# Editing an antibody Fv against a Xanthomonadales carboxypeptidase regulatory-like domain

The binder covers a face of β-strands and adjoining loops, where threonines and small hydrophobic side chains lie among charged ones. This surface belongs to a carboxypeptidase regulatory-like domain-containing protein from Xanthomonadales. All structures and outcomes here are computed, and none is measured in an assay.

Target sequence: MLHRRRLATLLLCSVLGAGSAHAQSSTLIGTTSDASTHEPLAGVRMTARGANGGTPTTVATDSSGNYRLTDLAPGTYTLQWDKPGYFTFVRADVQVRPNRTLRVNTELLPMAQSD

Starting Fv: VH: EVQLVQSGAEVKKPGSSVKVSCKASGYTFLFSQTHWVRQAPGQSLEWIGYILYFFGLTDYNQKFKNRATLTVDNPTNTAYMELSSLRSEDTAFYYCVNENSFLFYWGQGTLVTVSS VL: DIQLTQSPSTLSASVGDRVTITCRASESLTLGGVNFLTWFQQKPGKAPKLLMYAGDELASGVPSRFSGSGSGTEFTLTISSLQPDDFATYYCQQQLSPIFSFGQGTKVEVK

The predicted pose of the binder on its target:
């Protein structure tokens, strides 16, 4: 009787120890370009703000205008793009699904140069 | 040019509230961020929070999260900062700061004095 | 939270001196080749004024004697030849996070 209970307890611990409750992660990628020239924009700050609060996550575009944001919790995000010389762009209500990669491509409007 | 004009100085008693206004001209708050920053006399700058104008999205320094409220009024192009449960330590110049893609424009400041 | 530490806290200088102010960040402010570091100038009784953004870009109307340098966690503001108008307090601020943080300030005063 006692030996069978010990074996059953060890098996239950092993089954319950499987990583079934760990946080899921998602990826957000995209390109950012100049809306007038269509050239890629390096150094654009992209900020992701989750609807549930927490610290905003920030990345920047590379020399080809690409950004990649990994390890996002699933949920609803407000995304913001900034670069000196360009108007800020904001996209609300972006749904990030569990264990998926979402692509969001964006064009930024240059601020008008007046004479 | 962007110009931010704030409401005038206020003298308040402990436990009351203050609401400071910040009106923009030469540029709308649309698609920009308005930050609120305070500076006690002779002290450094302290961030209170921001509001993202078009969407009304706010974030606050945890120190102020339960006492500060940031709002905007689109028709008048005016931002507001309300601070409740005032204490003597809240005596400071309060500034609105408009940010658009790394450019900053500061209001002239509003002195709020909290004294018994 | 990104913390910024300026040095020195106070600096005594004469007109014509070369002045250097350092801002150290608790984490890198460089992303995608851009330095997310801003400098403000504040004179007594006045609101702060934008001096530089992106680490080294002069704001409109700022004299060329001001320059910025650095990357990663360490940035400097340099005044090549101090003028009477430059006696002020200087603050660094990070733009990597929309949650503002400021350095404690560096006061440049007459020797």
């Amino acid at each position: 009787m006692l030996h069978r209970r010990r074996l059953a307890t060890l098996l239950l611990c092993s089954v319950l120890g499987a990583g079934s409750a760990h946080a899921q992660s998602s990826t957000l990628i995209g390109t950012t370009s100049d809306a007038s020239t269509h050239e890629p924009l390096a150094g654009v700050r992209m900020t992701a703000r989750g609807a549930n609060g927490g610290t905003p996550t920030t990345v920047a575009t590379d020399s080809s205008g690409n950004y990649r944001l990994t390890d996002l919790a699933p949920g609803t995000y407000t995304l913001q793009w900034d670069k000196p010389g360009y108007f800020t762009f904001v996209r609300a209500d972006v749904q990030v699904r569990p264990n998926r990669t979402l692509r969001v491509n964006t064009e930024l409007l240059p601020m008008a140069q007046s004479d | 040019e962007v110009q931010l004009v704030q409401s005038g100085a206020e003298v308040k008693k402990p436990g009351s509230s203050v609401k400071v206004s910040c009106k923009a001209s030469g540029y709308t708050f649309l698609f920009s961020q308005t930050h609120w920053v305070r500076q006690a006399p002779g002290q450094s700058l302290e961030w209170i929070g921001y509001i993202l104008y078009f969407f009304g999205l706010t974030d606050y320094n945890q120190k102020f999260k339960n006492r500060a409220t940031l709002t905007v009024d689109n028709p008048t192009n005016t931002a507001y900062m309300e601070l409740s449960s005032l204490r003597s330590e809240d005596t400071a110049f309060y500034y609105c700061v408009n940010e658009n893609s790394f450019l900053f424009y500061w209001g002239q400041g509003t002195l709020v004095t909290v004294s018994s | 939270d990104i913390q910024l530490t300026q040095s020195p806290s106070t600096l005594s200088a004469s007109v014509g001196d070369r002045v250097t102010i350092t801002c150290r960040a608790s984490e890198s402010l460089t992303l995608g080749g851009v330095n997310f570091l801003t400098w403000f100038q504040q004179k007594p009784g006045k609101a702060p004024k934008l001096l530089m953004y992106a680490g080294d870009e002069l704001a409109s109307g700022v004299p060329s004697r001001f320059s910025g340098s650095g990357s990663g966690t360490e940035f400097t503001l340099t005044i090549s030849s101090l003028q009477p108008d430059d006696f002020a307090t200087y603050y660094c601020q990070q733009q990597l996070s929309p949650i503002f943080s400021f350095g404690q300030g560096t006061k440049v005063e007459v020797k």

Binder residues carry the prefix VH or VL, and unprefixed residues are the target's. Numbering is sequential along each chain. Each step edits the template, the best design so far.

## 1. VH Y27→S / VH F102→E

Modeling VH Y27→S / VH F102→E suggests far poorer binding, so the template stays. VH Y27 has no stable contact, whereas VH F102 in CDR-H3 rests against R45, D82, K83 and P84. The variant cannot be placed reliably. Losing the ring and putting an acid near D82 is a plausible cause.

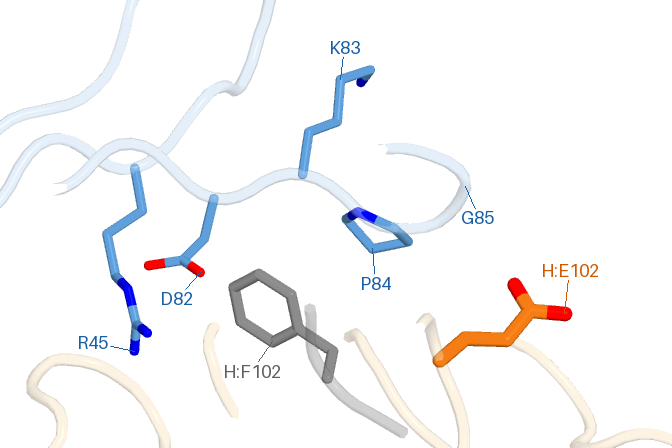
VH F102→E near target R45, D82, K83 and P84, overlaid on the template's pose, with the old side chain gray, the new one orange and target residues blue. Dashes in these pictures mark polar contacts in a single prediction; the description keeps to bonds found in a majority of the models.

## 2. VH F31→R / VL F36→T

The modeled complex suggests that VH F31→R / VL F36→T leaves binding about the same, and the template is kept. In CDR-H1, VH position 31 only grazes T88 with either residue. In CDR-L1, threonine gives up the contact of VL F36 with R45. New CDR-H3 contacts with T88 and M111 may compensate.

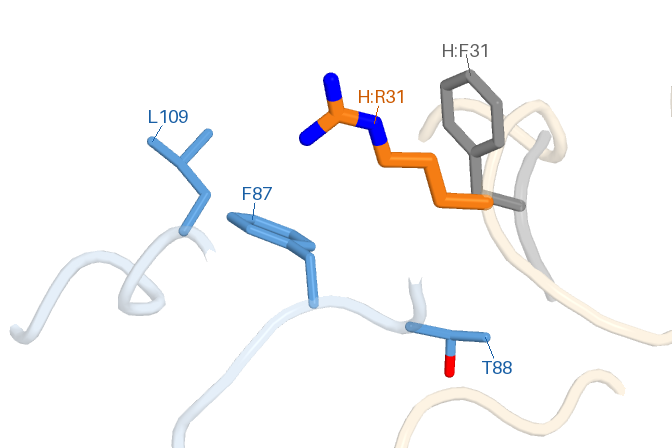
VH F31→R with target F87, T88 and L109.

## 3. VH Q33→Y / VL L31→H

If tested, VH Q33→Y / VL L31→H is expected to fall far behind the template, which stays. VH Q33 lightly touches R45, R49 and Q80, and VL L31 lies against T58 and V59. No dependable pose emerges for the variant. Tyrosine may crowd the first site, or histidine may be too polar for the second.

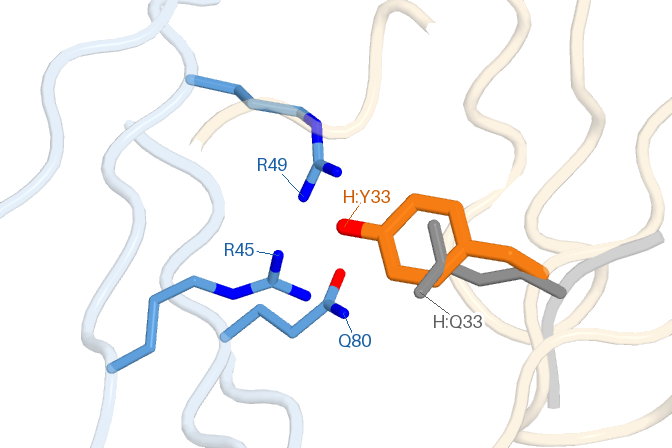
VH Q33→Y overlaid on the template's pose, with target R45, R49 and Q80.

## 4. VH S101→R / VL L96→F

Carrying VH S101→R / VL L96→F, the Fv is predicted to bind worse, and both edits are dropped. VH S101 hydrogen-bonds to T88 and the backbone of K83 and Y86. Arginine lies against M111 instead, perhaps because it is too long to fit beside that loop. In CDR-L3, VL F96 keeps the leucine's packing and backbone hydrogen bond with T58.

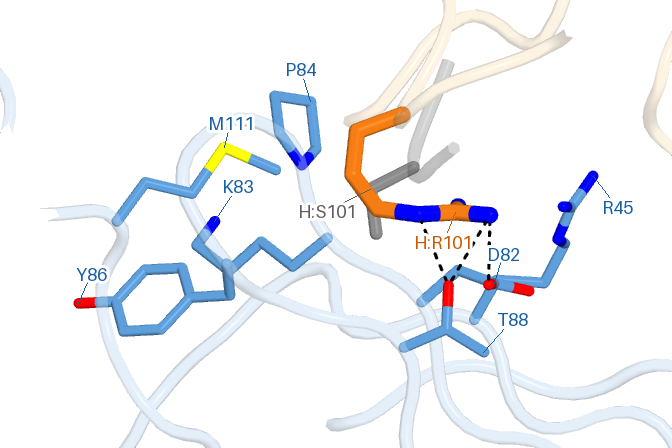
VH S101→R with target K83, Y86, T88 and M111.

## 5. VH L57→Y / VL F36→D

Computed binding for VH L57→Y / VL F36→D is weaker than for the template, which stands. Tyrosine loses the contact that VH L57 in CDR-H2 makes with T78, and VL P98 leaves T47. VL D36 replaces ring packing against R45 with a salt bridge, which apparently does not make up for the losses.

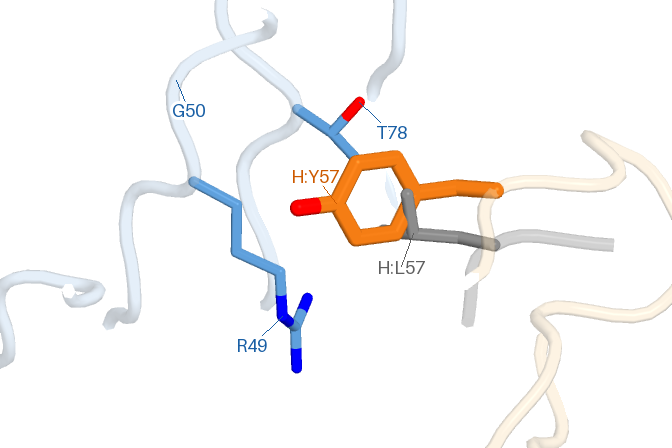
VH L57→Y with target R49, G50 and T78.

## 6. VL V34→T / VL P98→H

Swapped into the template, VL V34→T / VL P98→H hardly alters predicted binding and is not kept. Threonine meets G43 as the similarly shaped valine does. VL P98 sits against T47, R49 and P56, whereas histidine lies on R45 and T47 and hydrogen-bonds to them and to D82. The polar gains may simply offset the lost packing.

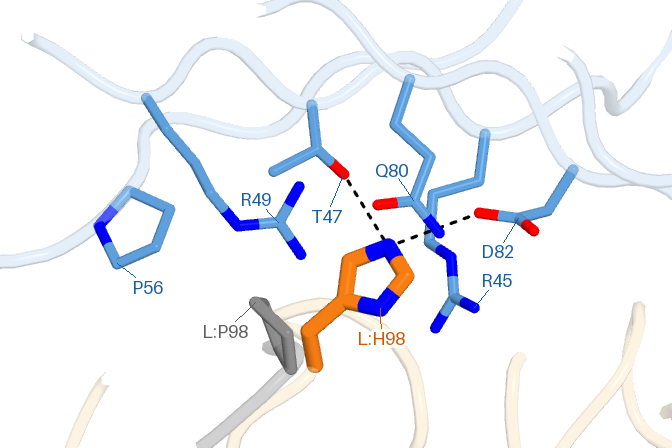
VL P98→H with target R45, T47, R49, P56 and D82.

## 7. VH F31→V / VL L31→I

Modeling VH F31→V / VL L31→I suggests essentially unchanged binding, so the template remains. VH V31 meets V90 where phenylalanine skims T88, and VL position 31 shifts from T58 and V59 to A60. CDR-H3 gains contacts with T88 and M111, without evident net benefit.

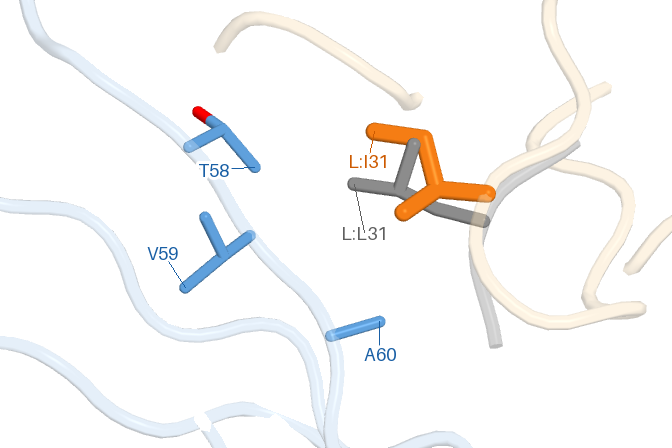
VL L31→I with target T58, V59 and A60.

## 8. VH Q33→H / VH S101→K

The model suggests that VH Q33→H / VH S101→K loosens binding, and the template is retained. The variant's placement is too uncertain to assign contacts. Lysine, like arginine, may be too long for the serine's site by K83, Y86 and T88, though histidine near R45 and R49 could also contribute.

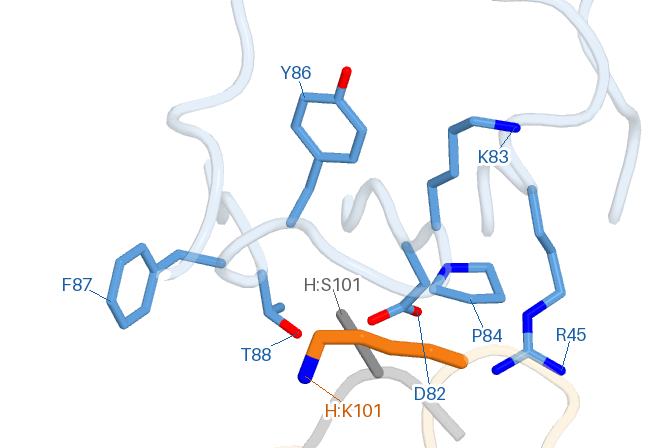
VH S101→K with target D82, K83, P84, Y86 and T88.

## 9. VH F31→L / VH F55→I

If tested, VH F31→L / VH F55→I is expected to come out level with the template, which stays. VH F55 in CDR-H2 covers V90 and A92, while isoleucine only brushes T78. VH L31 now reaches V90, so one loop may be covering for the other.

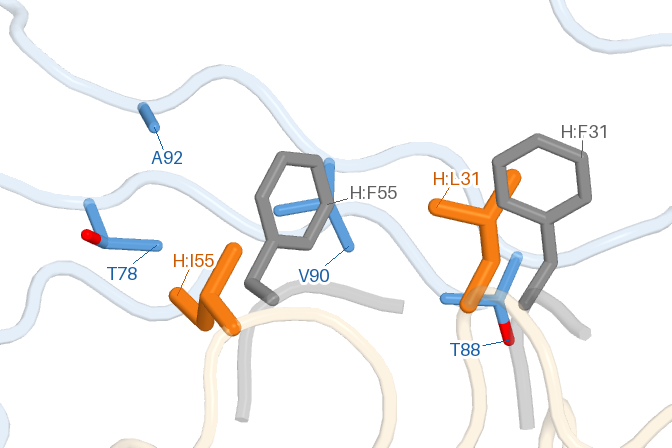
VH F55→I and VH F31→L with target T78, T88, V90 and A92.

## 10. VH F102→Y / VL F36→Y

With VH F102→Y / VL F36→Y, the Fv has impaired predicted binding, and neither edit is kept. VL Y36 stays on R45 and adds a hydrogen bond to the G43 backbone. VH Y102 holds none of the phenylalanine's contacts, VH S101 loses its bonds to K83 and Y86, and VH L57 leaves T78. The site around VH F102 may lack room for even a hydroxyl.

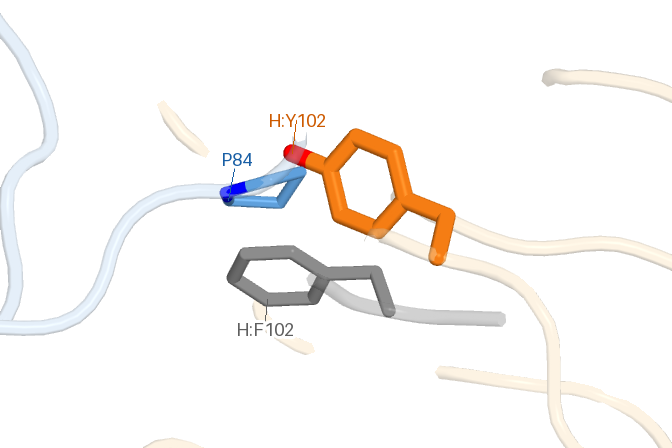
VH F102→Y with target P84, the template overlaid on the variant's pose.

## 11. VL L96→W / VL I99→V

Predicted binding strength for VL L96→W / VL I99→V is level with the template, which is unchanged. Tryptophan keeps T58 and spreads onto R45, V59 and A60, while the shorter valine lets go of P56. VL L31 also leaves V59 and VH S101 loses its bond to K83, so gains and losses may cancel.

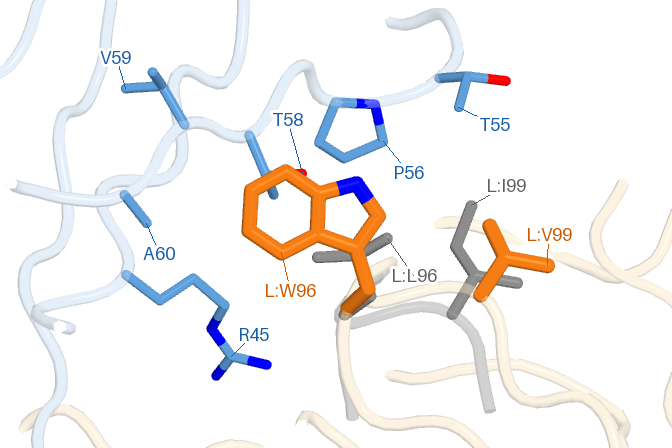
VL L96→W and VL I99→V with target R45, P56, T58, V59 and A60.

## 12. VH F102→V / VL L96→F

Placed in the template, VH F102→V / VL L96→F severely impairs predicted binding and is discarded. The variant has no trustworthy pose. Valine probably cannot span the surface from R45 to P84 that phenylalanine covers. It is the likelier cause, since VL F96 preserves its T58 contacts in step 4.

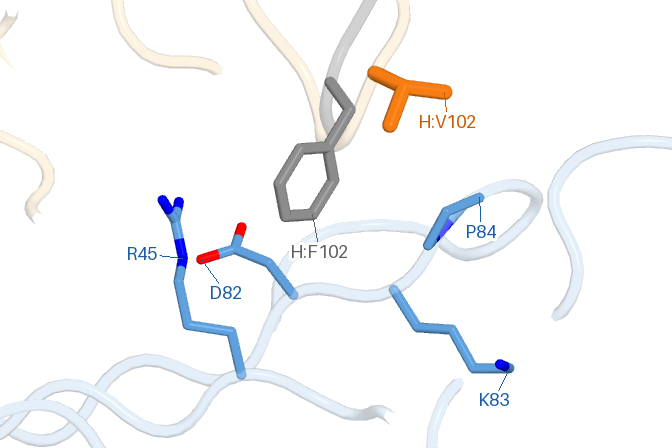
VH F102→V with target R45, D82, K83 and P84.

## 13. VH Y27→P / VH F31→R

Evaluating VH Y27→P / VH F31→R predicts much the same binding, so the template stays. VH position 27 has no lasting contact before or after, and VH position 31 still just skims T88. CDR-H3 adds hydrogen bonds to T88. Tolerance of proline here supports VH F102→E as the main liability in step 1.

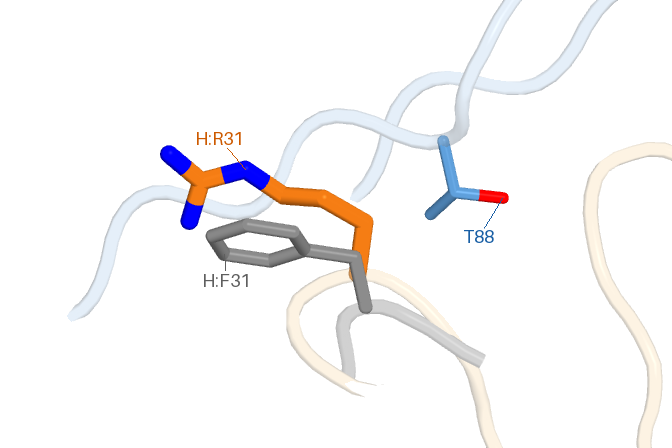
VH F31→R with target T88.

## 14. VH S101→N / VL P98→N

The modeled complex suggests that VH S101→N / VL P98→N weakens binding, and the pair is dropped. VH N101 rests on P84 and M111 without the serine's hydrogen bonds, so even a modest increase in size may be unwelcome. VL N98 trades proline's packing on T47, R49 and P56 for a hydrogen bond to R45, which may also cost something.

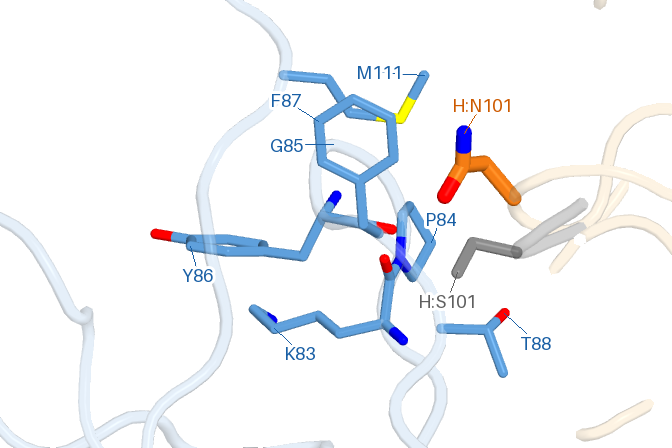
VH S101→N with target K83, P84, Y86, T88 and M111.

## 15. VH N100→Q / VL Q95→N

If tested, VH N100→Q / VL Q95→N is expected to come out ahead, and this variant becomes the template. VH N100 grazes Y86, F87, T88 and M111, while glutamine has no stable contact. VL N95 keeps the backbone hydrogen bond to R45. Elsewhere, VH F31 settles onto T88 and F89, and VH S101 loses its bond to K83. The edited residues' own contacts do not explain the gain.

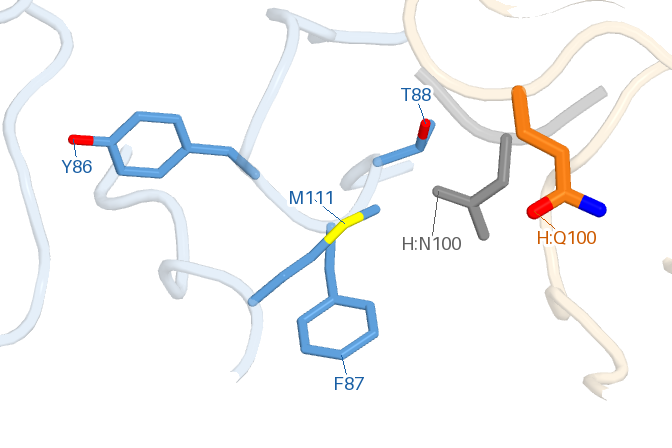
VH N100→Q with target Y86, F87, T88 and M111.

## 16. VH E99→W / VL P98→Y

Carrying VH E99→W / VL P98→Y, the Fv is predicted to bind about as well as the new template, which stays. Tryptophan gives up the salt bridge from VH E99 to R45 for glancing contacts, and VH F102 also leaves R45. Where VL P98 meets T47 and P56, tyrosine lies against R45, T47 and Q80 and hydrogen-bonds to Q80 and D82, possibly repaying the loss.

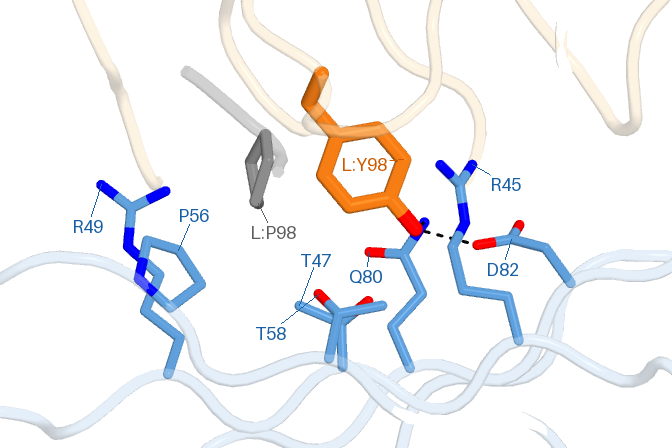
VL P98→Y with target R45, T47, P56, Q80 and D82.

## 17. VH S101→G / VL G32→E

Computed binding for VH S101→G / VL G32→E is stronger than for the template, and both edits are kept. VH G101 loses the serine's hydrogen bonds to Y86 and T88 and only brushes D82, K83, P84 and T88. VL G32 scarcely reaches G43, A60 and T61, whereas glutamate lies along A60, T61 and D62. Any benefit there probably comes from packing rather than charge, since D62 is also acidic. VL L96 gains packing on T58, and VH F31 leaves F89 and V90. Neither edit can be credited alone.

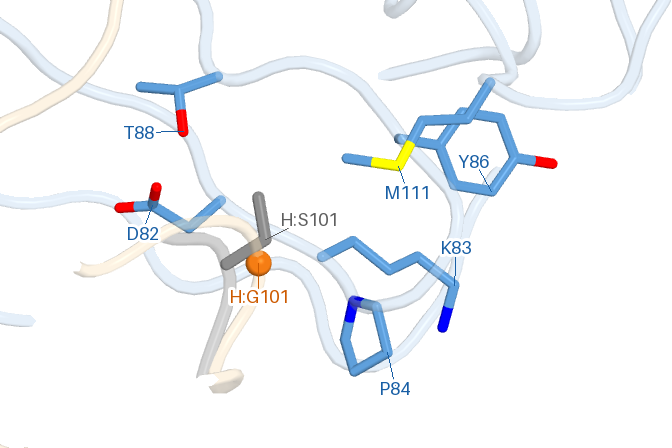
VH S101→G with target D82, K83, P84, Y86 and T88.

## The final design and what the target favors

The best design is that of step 17, carrying VH N100→Q / VH S101→G / VL G32→E / VL Q95→N. It is predicted to bind far better than the starting Fv, with moderate confidence in the modeled interface.

Final Fv: VH: EVQLVQSGAEVKKPGSSVKVSCKASGYTFLFSQTHWVRQAPGQSLEWIGYILYFFGLTDYNQKFKNRATLTVDNPTNTAYMELSSLRSEDTAFYYCVNEQGFLFYWGQGTLVTVSS VL: DIQLTQSPSTLSASVGDRVTITCRASESLTLEGVNFLTWFQQKPGKAPKLLMYAGDELASGVPSRFSGSGSGTEFTLTISSLQPDDFATYYCQQNLSPIFSFGQGTKVEVK

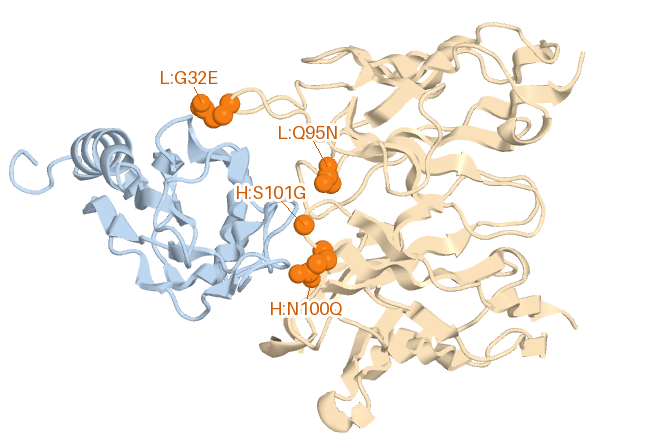
The final complex, with the target pale blue, the binder pale orange and side chains that differ from the start as orange spheres.

The predictions favor a binder that surrounds R45. In the final model, VH E99 forms a salt bridge with it, VL N95 makes a backbone hydrogen bond, and VH F102 and VL F36 lie against it. Because every step pairs its edits, preferences at single positions are inferences.

The clearest are in CDR-H3: phenylalanine at VH 102, against D82 and P84, and a very small residue at VH 101, where size seems to matter more than hydrogen bonding. The favored pairs also supply VH Q100, which meets M111 in the final model, and VL E32, which extends coverage to A60, T61 and D62. Around this center, VH Y50 hydrogen-bonds to R49, and hydrophobic side chains cover the strands: VH F55 on V90, VH L57 on T78, VL L31 and VL L96 on T58, and VL P98 on T47.

The predictions disfavor glutamate, valine or tyrosine at VH 102, and arginine, lysine or asparagine at VH 101. Rings at VH 33, histidine at VL 31 and the pair VH L57→Y / VL F36→D also warrant caution. VH 31 accepts varied side chains, while extra hydrogen bonds from VL 96 or VL 98 bring no net predicted gain in the pairs tried.